The binder covers a charged face of a bacterial glutaredoxin, made up of one helix and nearby loops, where lysines, arginines and glutamates surround exposed isoleucines. The binder is an antibody Fv. All structures and binding effects described here are computed, and none is an experimental result.

Target: MLKIEIYTKKTCPYCHQAKDFLNKKGVAFQEISIDNSKIKRQEMIERAGSKTVPQIFINDKPIGGYDDLLSLDNQKKLNTFGL

Starting design: VH: EVQLVESGGGLVQPGGSLRLSCAASGFTFSKSDMNWVRQAPGKGLEWVGEIYDKIDSYTTHYAESVKGRFTISRDDSKNSLYLQMNSLKTEDTAVYYCARFILYKFLSPNPDDWKSPWGQGTTVTVSS VL: DIVMTQTPLSLSVTPGQPASISCKSSQSLVTYMGRIRLNWVLQKPGQSPQRLIYEASKRDSGVPDRFSGSGSGTDFTLKISRVEAEDVGVYYCMQRYDDPTFGQGTKLEIK

This is the structural model for those sequences.
């Protein structure tokens, strides 16, 4: 089973699009909100090397944000991550 | 040179209002989360609140003791941080510092952006 | 809130002698990737605070090597190998794992 995590904020259009993309792929994912958790925000930044949301991880490997997810899909490379 | 300079302190009666300013220079203010800290006379340091940068939509957080009475704002075009204090109480008497508590060295190539400056402080006295 | 407890609260040291200050946190200050969110801050008489040590053990720029920090998890120590007159002031430990909290401060004096 794939372990998919996505860090999000409430006011984040790309976060919504990323979740919609994953839902259309029929995969389960864990959403980790950083809105009211400095600890989760810090965790995201350390793992991803970036302050921006969304940040997506597949089996603990950093994918990046929504643009990176789309780029991998367009290159037919998402299956190398188990999608 | 990395600097923070507070201003706007003074004497005010309980229930009054005061607005503090903090002028920043020498680092990338617009990409910095900023903090206010206060120190009551003869006491230790107490965090007041934080405002994030534009990436986090300028989200603010406050200590419970000031929530609902104090508002942090910023103007990135002026490299300035503000603290609006309303409904002031005698226990708000303190020196107020602005400060930068940087956590993420890898987010900036500029070594001045790793510095964690404190301002010189501005004194607020709330007294009848 | 993460409680920070400093000991001693006051310290009087003969110049040239070592000093040691302890700080304990009510929970671990170690992040997901193993970073330690413990700083040491010095407030010299009549001055604003300044950061001395970050990530428990790393000296800030311009801080003399007689200052050293150690510890992980919940127990932290600041040491001054040879105290000088310019070292007087109040030393605070501070956590930035969550909303900042400070120890009570340790006043260092020269006797």
């Amino acid at each position: 089973m794939l372990k998919i995590e996505i860090y999000t904020k409430k006011t984040c259009p790309y976060c919504h699009q990323a979740k919609d993309f994953l839902n259309k792929k029929g995969v389960a994912f864990q959403e980790i909100s950083i809105d009211n958790s400095k600890i989760k925000r810090q965790e995201m930044i350390e793992r991803a090397g970036s302050k921006t949301v969304p940040q997506i991880f597949i089996n603990d490997k950093p994918i990046g944000g929504y643009d990176d997810l789309l780029s991998l899909d367009n290159q037919k490379k998402l299956n190398t991550f188990g999608l | 040179e990395v600097q923070l300079v507070e201003s706007g302190g003074g004497l005010v009666q309980p229930g009054g209002s005061l607005r503090l300013s903090c002028a920043a220079s020498g680092f990338t203010f617009s990409k910095s989360d900023m903090n206010w800290v206060r120190q009551a006379p003869g006491k230790g340091l107490e965090w007041v609140g934080e405002i994030y940068d534009k990436i986090d939509s300028y989200t603010t957080h406050y200590a419970e003791s000031v929530k609902g009475r104090f508002t942090i704002s910023r103007d990135d075009s002026k490299n300035s941080l503000y603290l609006q204090m309303n409904s002031l109480k005698t226990e708000d008497t303190a020196v107020y510092y602005c400060a930068r508590f940087i956590l993420y060295k890898f987010l900036s190539p500029n070594p001045d952006d790793w510095k964690s400056p404190w301002g010189q402080g501005t004194t607020v006295t709330v007294s009848s | 809130d993460i409680v920070m407890t400093q000991t001693p609260l006051s310290l009087s040291v003969t110049p040239g002698q070592p000093a040691s200050i302890s700080c304990k946190s009510s929970q671990s200050l170690v992040t997901y990737m193993g970073r330690i969110r413990l700083n040491w801050v010095l407030q010299k008489p009549g001055q604003s605070p300044q950061r001395l040590i970050y990530e428990a053990s790393k000296r800030d720029s311009g801080v003399p090597d007689r200052f050293s920090g150690s510890g992980s998890g919940t127990d932290f120590t600041l040491k001054i190998s040879r105290v000088e007159a310019e070292d007087v002031g109040v030393y605070y430990c501070m956590q930035r794992y969550d909303d900042p909290t400070f120890g009570q401060g340790t006043k260092l004096e020269i006797k």

Numbering is sequential along each chain. Binder residues are marked heavy or light, and unmarked residues belong to the target. Each mutant is built on the running best, initially the starting design.

## Light p.Met33Ala

Per the model, binding after light p.Met33Ala moves downward, and the swap is dropped. In CDR-L1, light Met33 lies against Glu46 and Arg47, and its backbone hydrogen-bonds to Glu46. The mutant cannot be placed reliably, but alanine is probably too short to supply that packing.

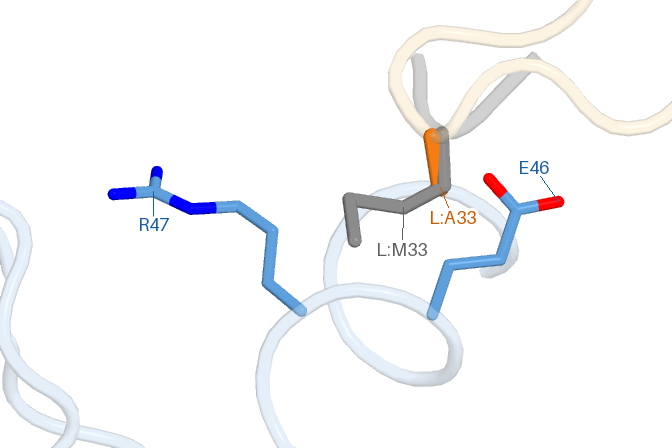
Light p.Met33Ala beside Glu46 and Arg47, with the old side chain gray, the new one orange and target residues blue. Each close-up shows one of several predicted models, with close polar atoms joined by dashes; the text goes by what most predictions agree on, which may be fewer bonds.

## Light p.Asp99Gln

Once light p.Asp99Gln is introduced, the Fv is predicted to become a much weaker binder. Light Asp99, in CDR-L3, forms a salt bridge with Lys38. The mutant's binding geometry is uncertain, though a neutral amide presumably cannot replace the charge pairing. Aspartate stays.

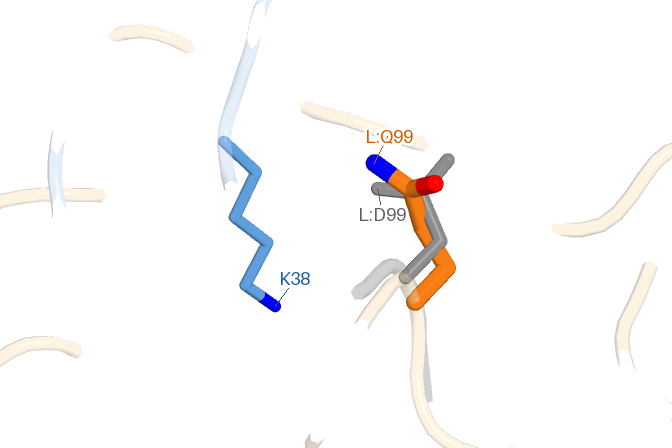
Light p.Asp99Gln beside Lys38.

## Light p.Asp99Pro

With light p.Asp99Pro, predicted binding goes down, and the starting design stands. Proline also removes the charge facing Lys38, and it constrains the backbone. No dependable complex emerges to explain why it costs less than glutamine.

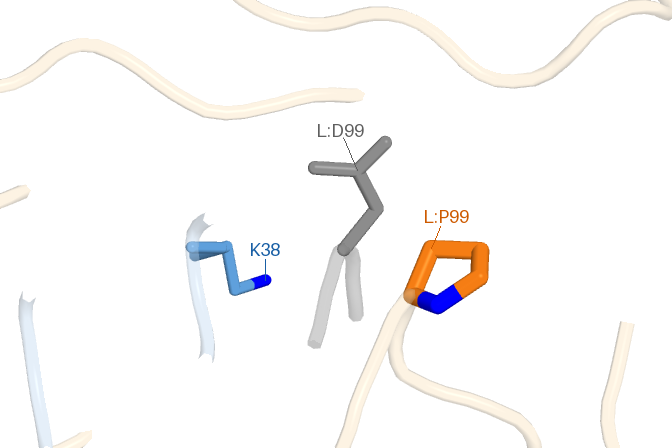
Light p.Asp99Pro beside Lys38.

## Light p.Lys58Asn

The modeled complex suggests that light p.Lys58Asn leaves binding essentially unchanged. Neither side chain at this CDR-L2 position holds a lasting contact with the target. Heavy Leu107 loses its packing against Ile45 at no apparent cost. The swap is not kept.

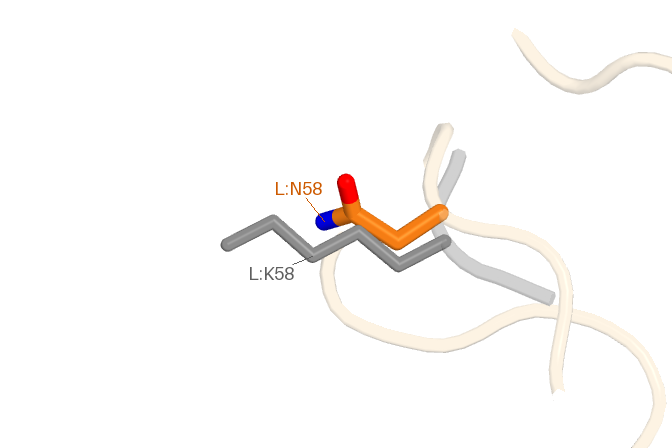
Light p.Lys58Asn, with no target residue close enough to draw.

## Light p.Tyr32His

Modeled binding after light p.Tyr32His moves sharply downward, so tyrosine stays. Light Tyr32, in CDR-L1, rests against Glu43 and Arg47. The smaller histidine ring may cover these long side chains poorly, although the mutant gives no trustworthy arrangement to check.

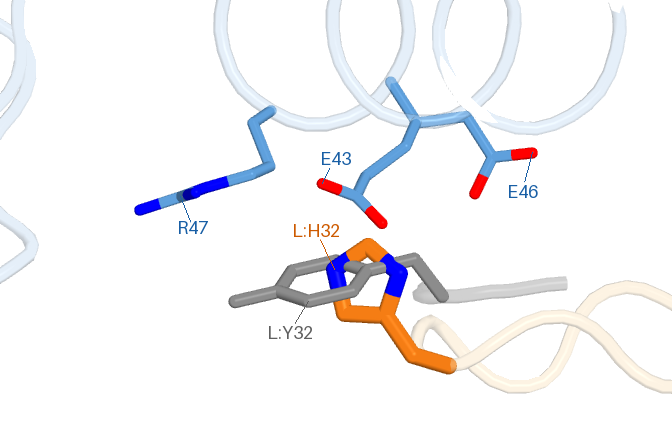
Light p.Tyr32His overlaid on the earlier design's pose, near Glu43, Glu46 and Arg47.

## Heavy p.Tyr52Glu, p.Asp53Ala and p.Leu107Trp

Once heavy p.Tyr52Glu, p.Asp53Ala and p.Leu107Trp are introduced, expected binding becomes far weaker, and all are dropped. In CDR-H2, heavy Tyr52 lies against Lys38 and Arg41, while heavy Asp53 pairs with Lys51. Heavy Leu107, in CDR-H3, touches Ile45 and Lys51. The mutant's placement is unresolved. Lost packing, lost charge pairing and added bulk could each contribute.

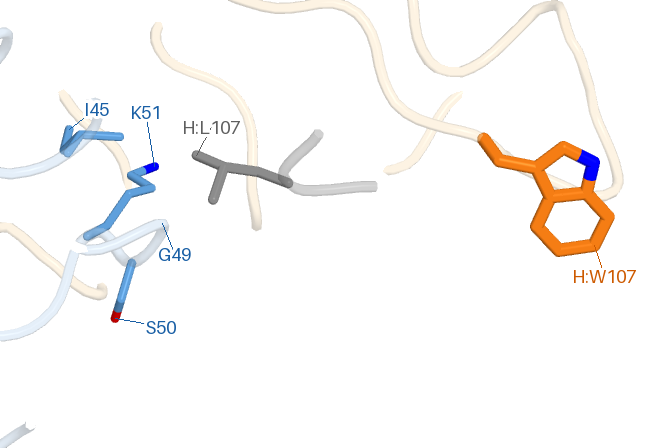
Heavy p.Leu107Trp overlaid on the earlier design's pose, near Ile45, Gly49, Ser50 and Lys51.

## Light p.Arg37Asn

With light p.Arg37Asn, predicted binding goes up, and this mutant becomes the running best. The CDR-L1 arginine gives up a salt bridge with Glu46, and asparagine only grazes Gln42. However, Glu46 gains a hydrogen bond from heavy Tyr104 and packing from light Arg35. Heavy Tyr52 also hydrogen-bonds to Lys38, while heavy Ile55 leaves Thr52. The benefit may come from these neighbors resettling.

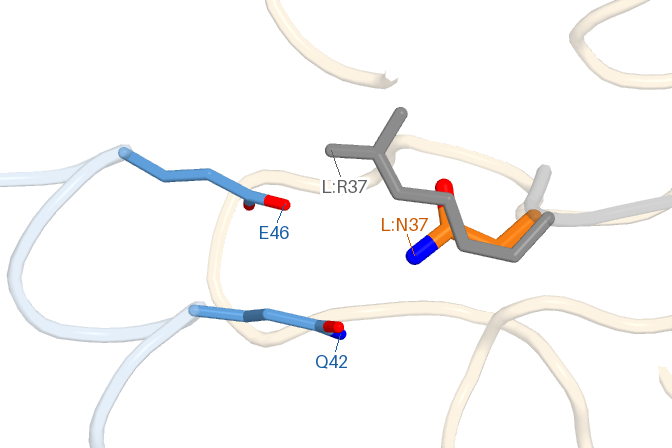
Light p.Arg37Asn beside Gln42 and Glu46.

## Light p.Arg96Leu

The modeled complex suggests that light p.Arg96Leu tightens binding, and it joins light p.Arg37Asn in the running best. In CDR-L3, light Arg96 puts a positive charge near Lys38. Leucine keeps the backbone hydrogen bond to Gln42 and probably helps by removing that repulsion. Light Asn37 now hydrogen-bonds to Gln42, although heavy Tyr52, heavy Tyr104 and heavy Leu107 give up contacts with Lys38, Gln42 and Ile45, respectively.

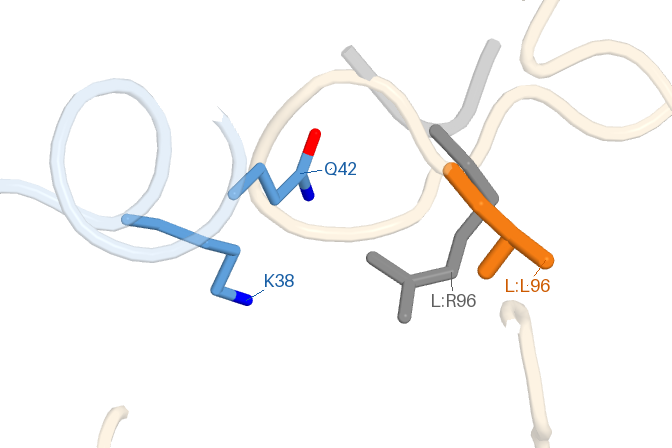
Light p.Arg96Leu beside Lys38 and Gln42.

## Heavy p.Phe106Tyr

Per the model, binding after heavy p.Phe106Tyr moves neither up nor down appreciably. This CDR-H3 ring trades packing against Ile45 and Gly49 for a hydrogen bond to the Ile45 backbone. Heavy Leu107 takes up Gly49 and the heavy Lys31 backbone bonds to Lys51, while heavy Tyr104 stops packing against Glu46. The exchanges seem to cancel, and phenylalanine stays.

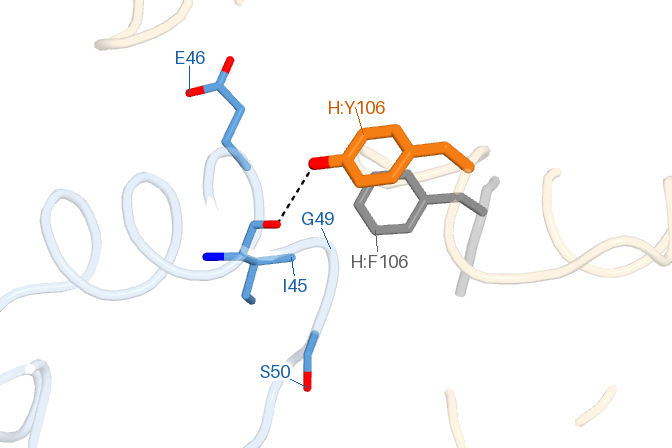
Heavy p.Phe106Tyr beside Ile45, Glu46, Gly49 and Ser50.

## Heavy p.Asp112Lys

Once heavy p.Asp112Lys is introduced, predicted binding is neither notably tighter nor weaker. Neither residue at this CDR-H3 position engages the target steadily, which may explain why charge reversal is tolerated. Heavy Leu107 regains Ile45, and light Tyr97 loses its backbone bond to Gln42. The swap is set aside.

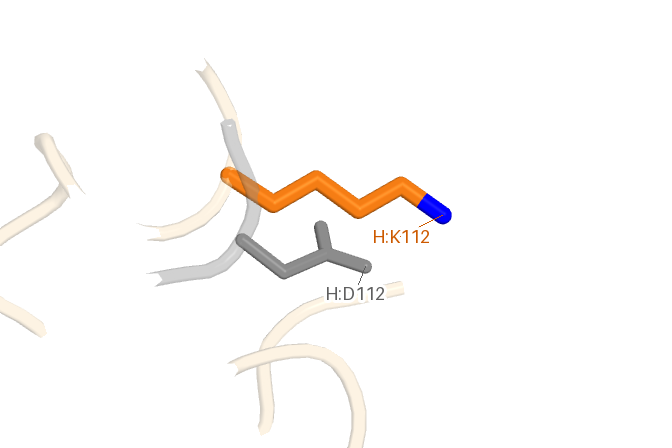
Heavy p.Asp112Lys, with no target residue within drawing range.

## Heavy p.Tyr104Met

With heavy p.Tyr104Met, computed binding stays about level. Methionine lies against Ile45 and Glu46 as tyrosine does, suggesting that this CDR-H3 site needs nonpolar bulk more than a ring. Heavy Leu107 picks up Ile45, while light Thr31 loses packing with Glu46. The running best is unchanged.

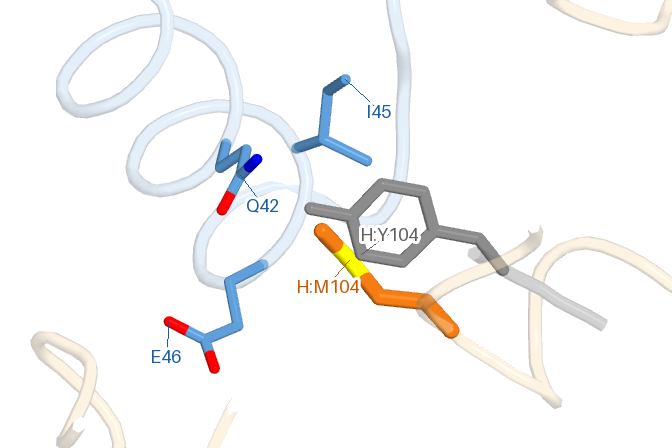
Heavy p.Tyr104Met beside Gln42, Ile45 and Glu46.

## Heavy p.Asp33Glu and p.Asp112Lys, light p.Asn37Arg

The modeled complex suggests that heavy p.Asp33Glu and p.Asp112Lys with light p.Asn37Arg hardly change binding, and the set is not kept. In CDR-H1, heavy Glu33 retains the aspartate's salt bridge to Arg41 but loses Lys51. Light Arg37 exchanges the Gln42 hydrogen bond for a Glu46 salt bridge, and heavy Lys112 makes no stable contact. Heavy His61 and heavy Leu107 add packing against Lys38 and Ile45, respectively. Gains and losses may balance.

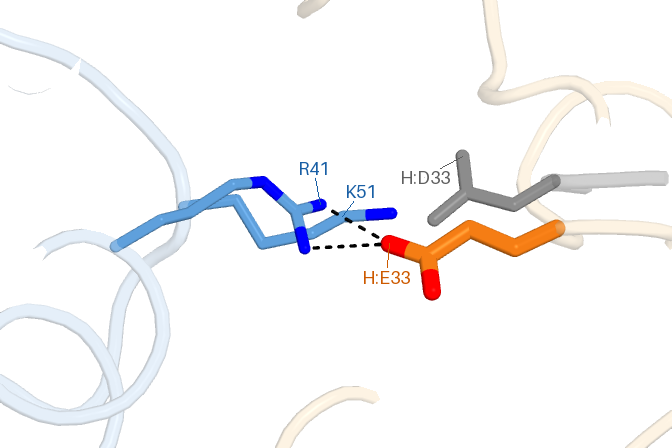
Heavy p.Asp33Glu beside Arg41 and Lys51.

## Heavy p.Asp53Tyr and p.Ile55Trp, light p.Tyr32Glu

Per the model, binding after heavy p.Asp53Tyr and p.Ile55Trp with light p.Tyr32Glu moves steeply downward, and the set is dropped. The swaps remove an acid paired with Lys51 and the ring covering Glu43 and Arg47. They also enlarge heavy Ile55, a CDR-H2 residue that touches Lys51 and bonds to Lys9 through its backbone. No reliable complex results, and the blame cannot be divided.

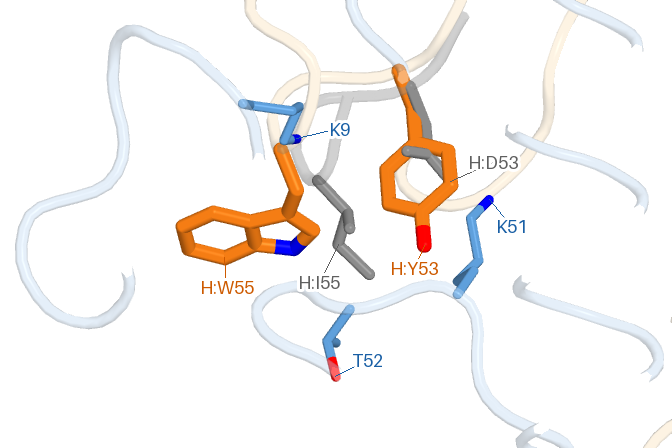
Heavy p.Ile55Trp and p.Asp53Tyr overlaid on the earlier design's pose, near Lys9, Lys51 and Thr52.

## Light p.Met33Asp

Once light p.Met33Asp is introduced, the Fv is expected to bind far more weakly. Aspartate keeps the backbone bond and packing with Glu46, but loses Arg47 and brings its own negative charge close to Glu46. Together with the alanine result, this suggests a need for a long, uncharged side chain. Methionine stays.

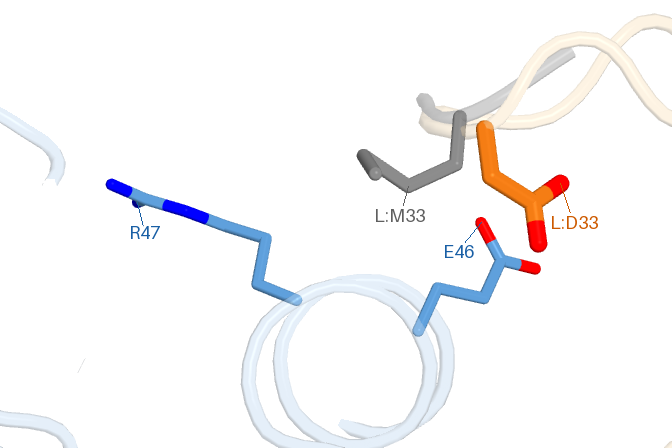
Light p.Met33Asp beside Glu46 and Arg47.

## Heavy p.Tyr104Ile and p.Phe106Tyr, light p.Tyr32Lys

With heavy p.Tyr104Ile and p.Phe106Tyr plus light p.Tyr32Lys, predicted binding goes down, and none is kept. Heavy Ile104 preserves packing against Ile45 and Glu46, but heavy Tyr106 disengages from Ile45 and Gly49. Light Lys32 replaces the ring's packing with a positive charge near Arg47, and neighboring CDR-L1 contacts with Glu46 and Gln42 fall away. Repulsion is a plausible cause, though this mutant does not isolate it.

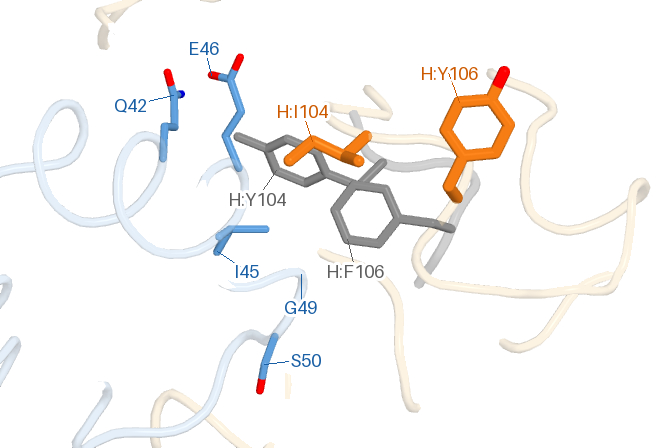
Heavy p.Tyr104Ile and p.Phe106Tyr beside Gln42, Ile45, Glu46, Gly49 and Ser50.

## Light p.Asp99Pro in a new background

The modeled complex suggests that light p.Asp99Pro greatly loosens binding versus the running best, which now carries light Asn37 and light Leu96. The salt bridge to Lys38 disappears, and proline holds no lasting contact. New contacts, including light Asp98 against Lys38, apparently cannot compensate. Aspartate stays.

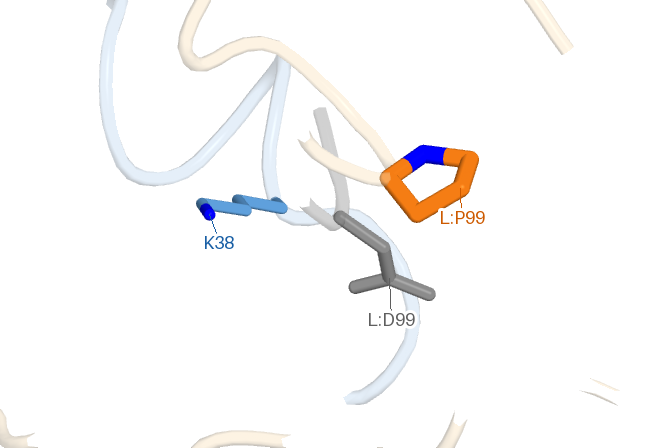
Light p.Asp99Pro beside Lys38.

## Light p.Gly34His

Modeled binding after light p.Gly34His moves little either way. Although its CDR-L1 neighbors engage the target, neither glycine nor histidine does so consistently, and other contacts are unchanged. The swap is not carried forward.

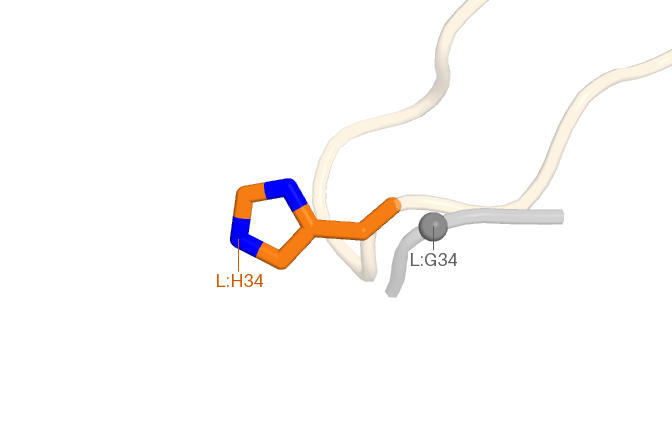
Light p.Gly34His, with no target residue near enough to show.

## Heavy p.Asp33Glu and p.Lys115Gln, light p.Asn37Arg

Once heavy p.Asp33Glu and p.Lys115Gln and light p.Asn37Arg are introduced, the Fv is predicted to bind more tightly and becomes the running best. Heavy Glu33 keeps the salt bridges to Arg41 and Lys51. Light Arg37 retains the Gln42 hydrogen bond while pairing with Glu46. Framework residue heavy His61 meets Lys38, while heavy Tyr104 loses Glu46 packing and light Leu96 its Gln42 bond.

Heavy position 115, in CDR-H3, has no persistent target contact before or after. The similar mutant carrying heavy p.Asp112Lys instead scores no gain, so overall charge or loop shape may matter, but no single swap can take the credit.

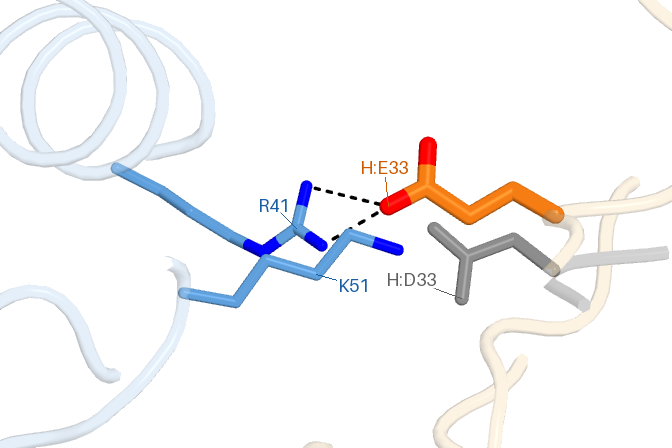
Heavy p.Asp33Glu beside Arg41 and Lys51.

## What this target wants

The overall best design is this last mutant: VH: EVQLVESGGGLVQPGGSLRLSCAASGFTFSKSEMNWVRQAPGKGLEWVGEIYDKIDSYTTHYAESVKGRFTISRDDSKNSLYLQMNSLKTEDTAVYYCARFILYKFLSPNPDDWQSPWGQGTTVTVSS VL: DIVMTQTPLSLSVTPGQPASISCKSSQSLVTYMGRIRLNWVLQKPGQSPQRLIYEASKRDSGVPDRFSGSGSGTDFTLKISRVEAEDVGVYYCMQLYDDPTFGQGTKLEIK

It differs from the start by heavy p.Asp33Glu, heavy p.Lys115Gln and light p.Arg96Leu, with light position 37 back at arginine. Its predicted binding is far better than the start's, and its interface is modeled with confidence.

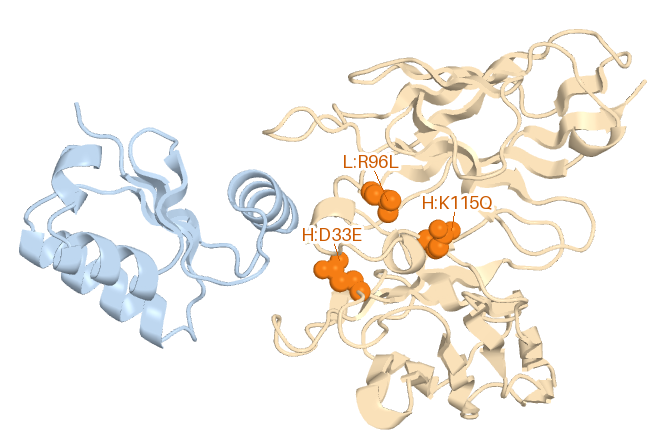
The final complex, with the target pale blue, the binder pale orange and side chains that differ from the start as orange spheres.

The predictions favor acids facing the target's basic residues. Light Asp99 at Lys38 has the clearest support. Heavy Glu50 also pairs with Lys38, while heavy Glu33, heavy Asp53 and heavy Asp56 together serve Arg41, Lys51 and Lys9. Near Lys38, neutral leucine is preferred to arginine at light position 96.

Along Glu43, Glu46 and Arg47, the models favor tyrosine at light position 32 and a long, nonpolar side chain at light position 33. Around Ile45 they are more permissive, accepting tyrosine or methionine at heavy position 104 and phenylalanine or tyrosine at heavy position 106. Light position 37 can take asparagine or arginine, apparently depending on its surroundings.

The predictions argue against removing the acid at light position 99, shrinking the CDR-L1 packing residues, or placing like charges beside Lys38, Glu46 and probably Arg47. Single swaps away from the contact surface are expected to offer little.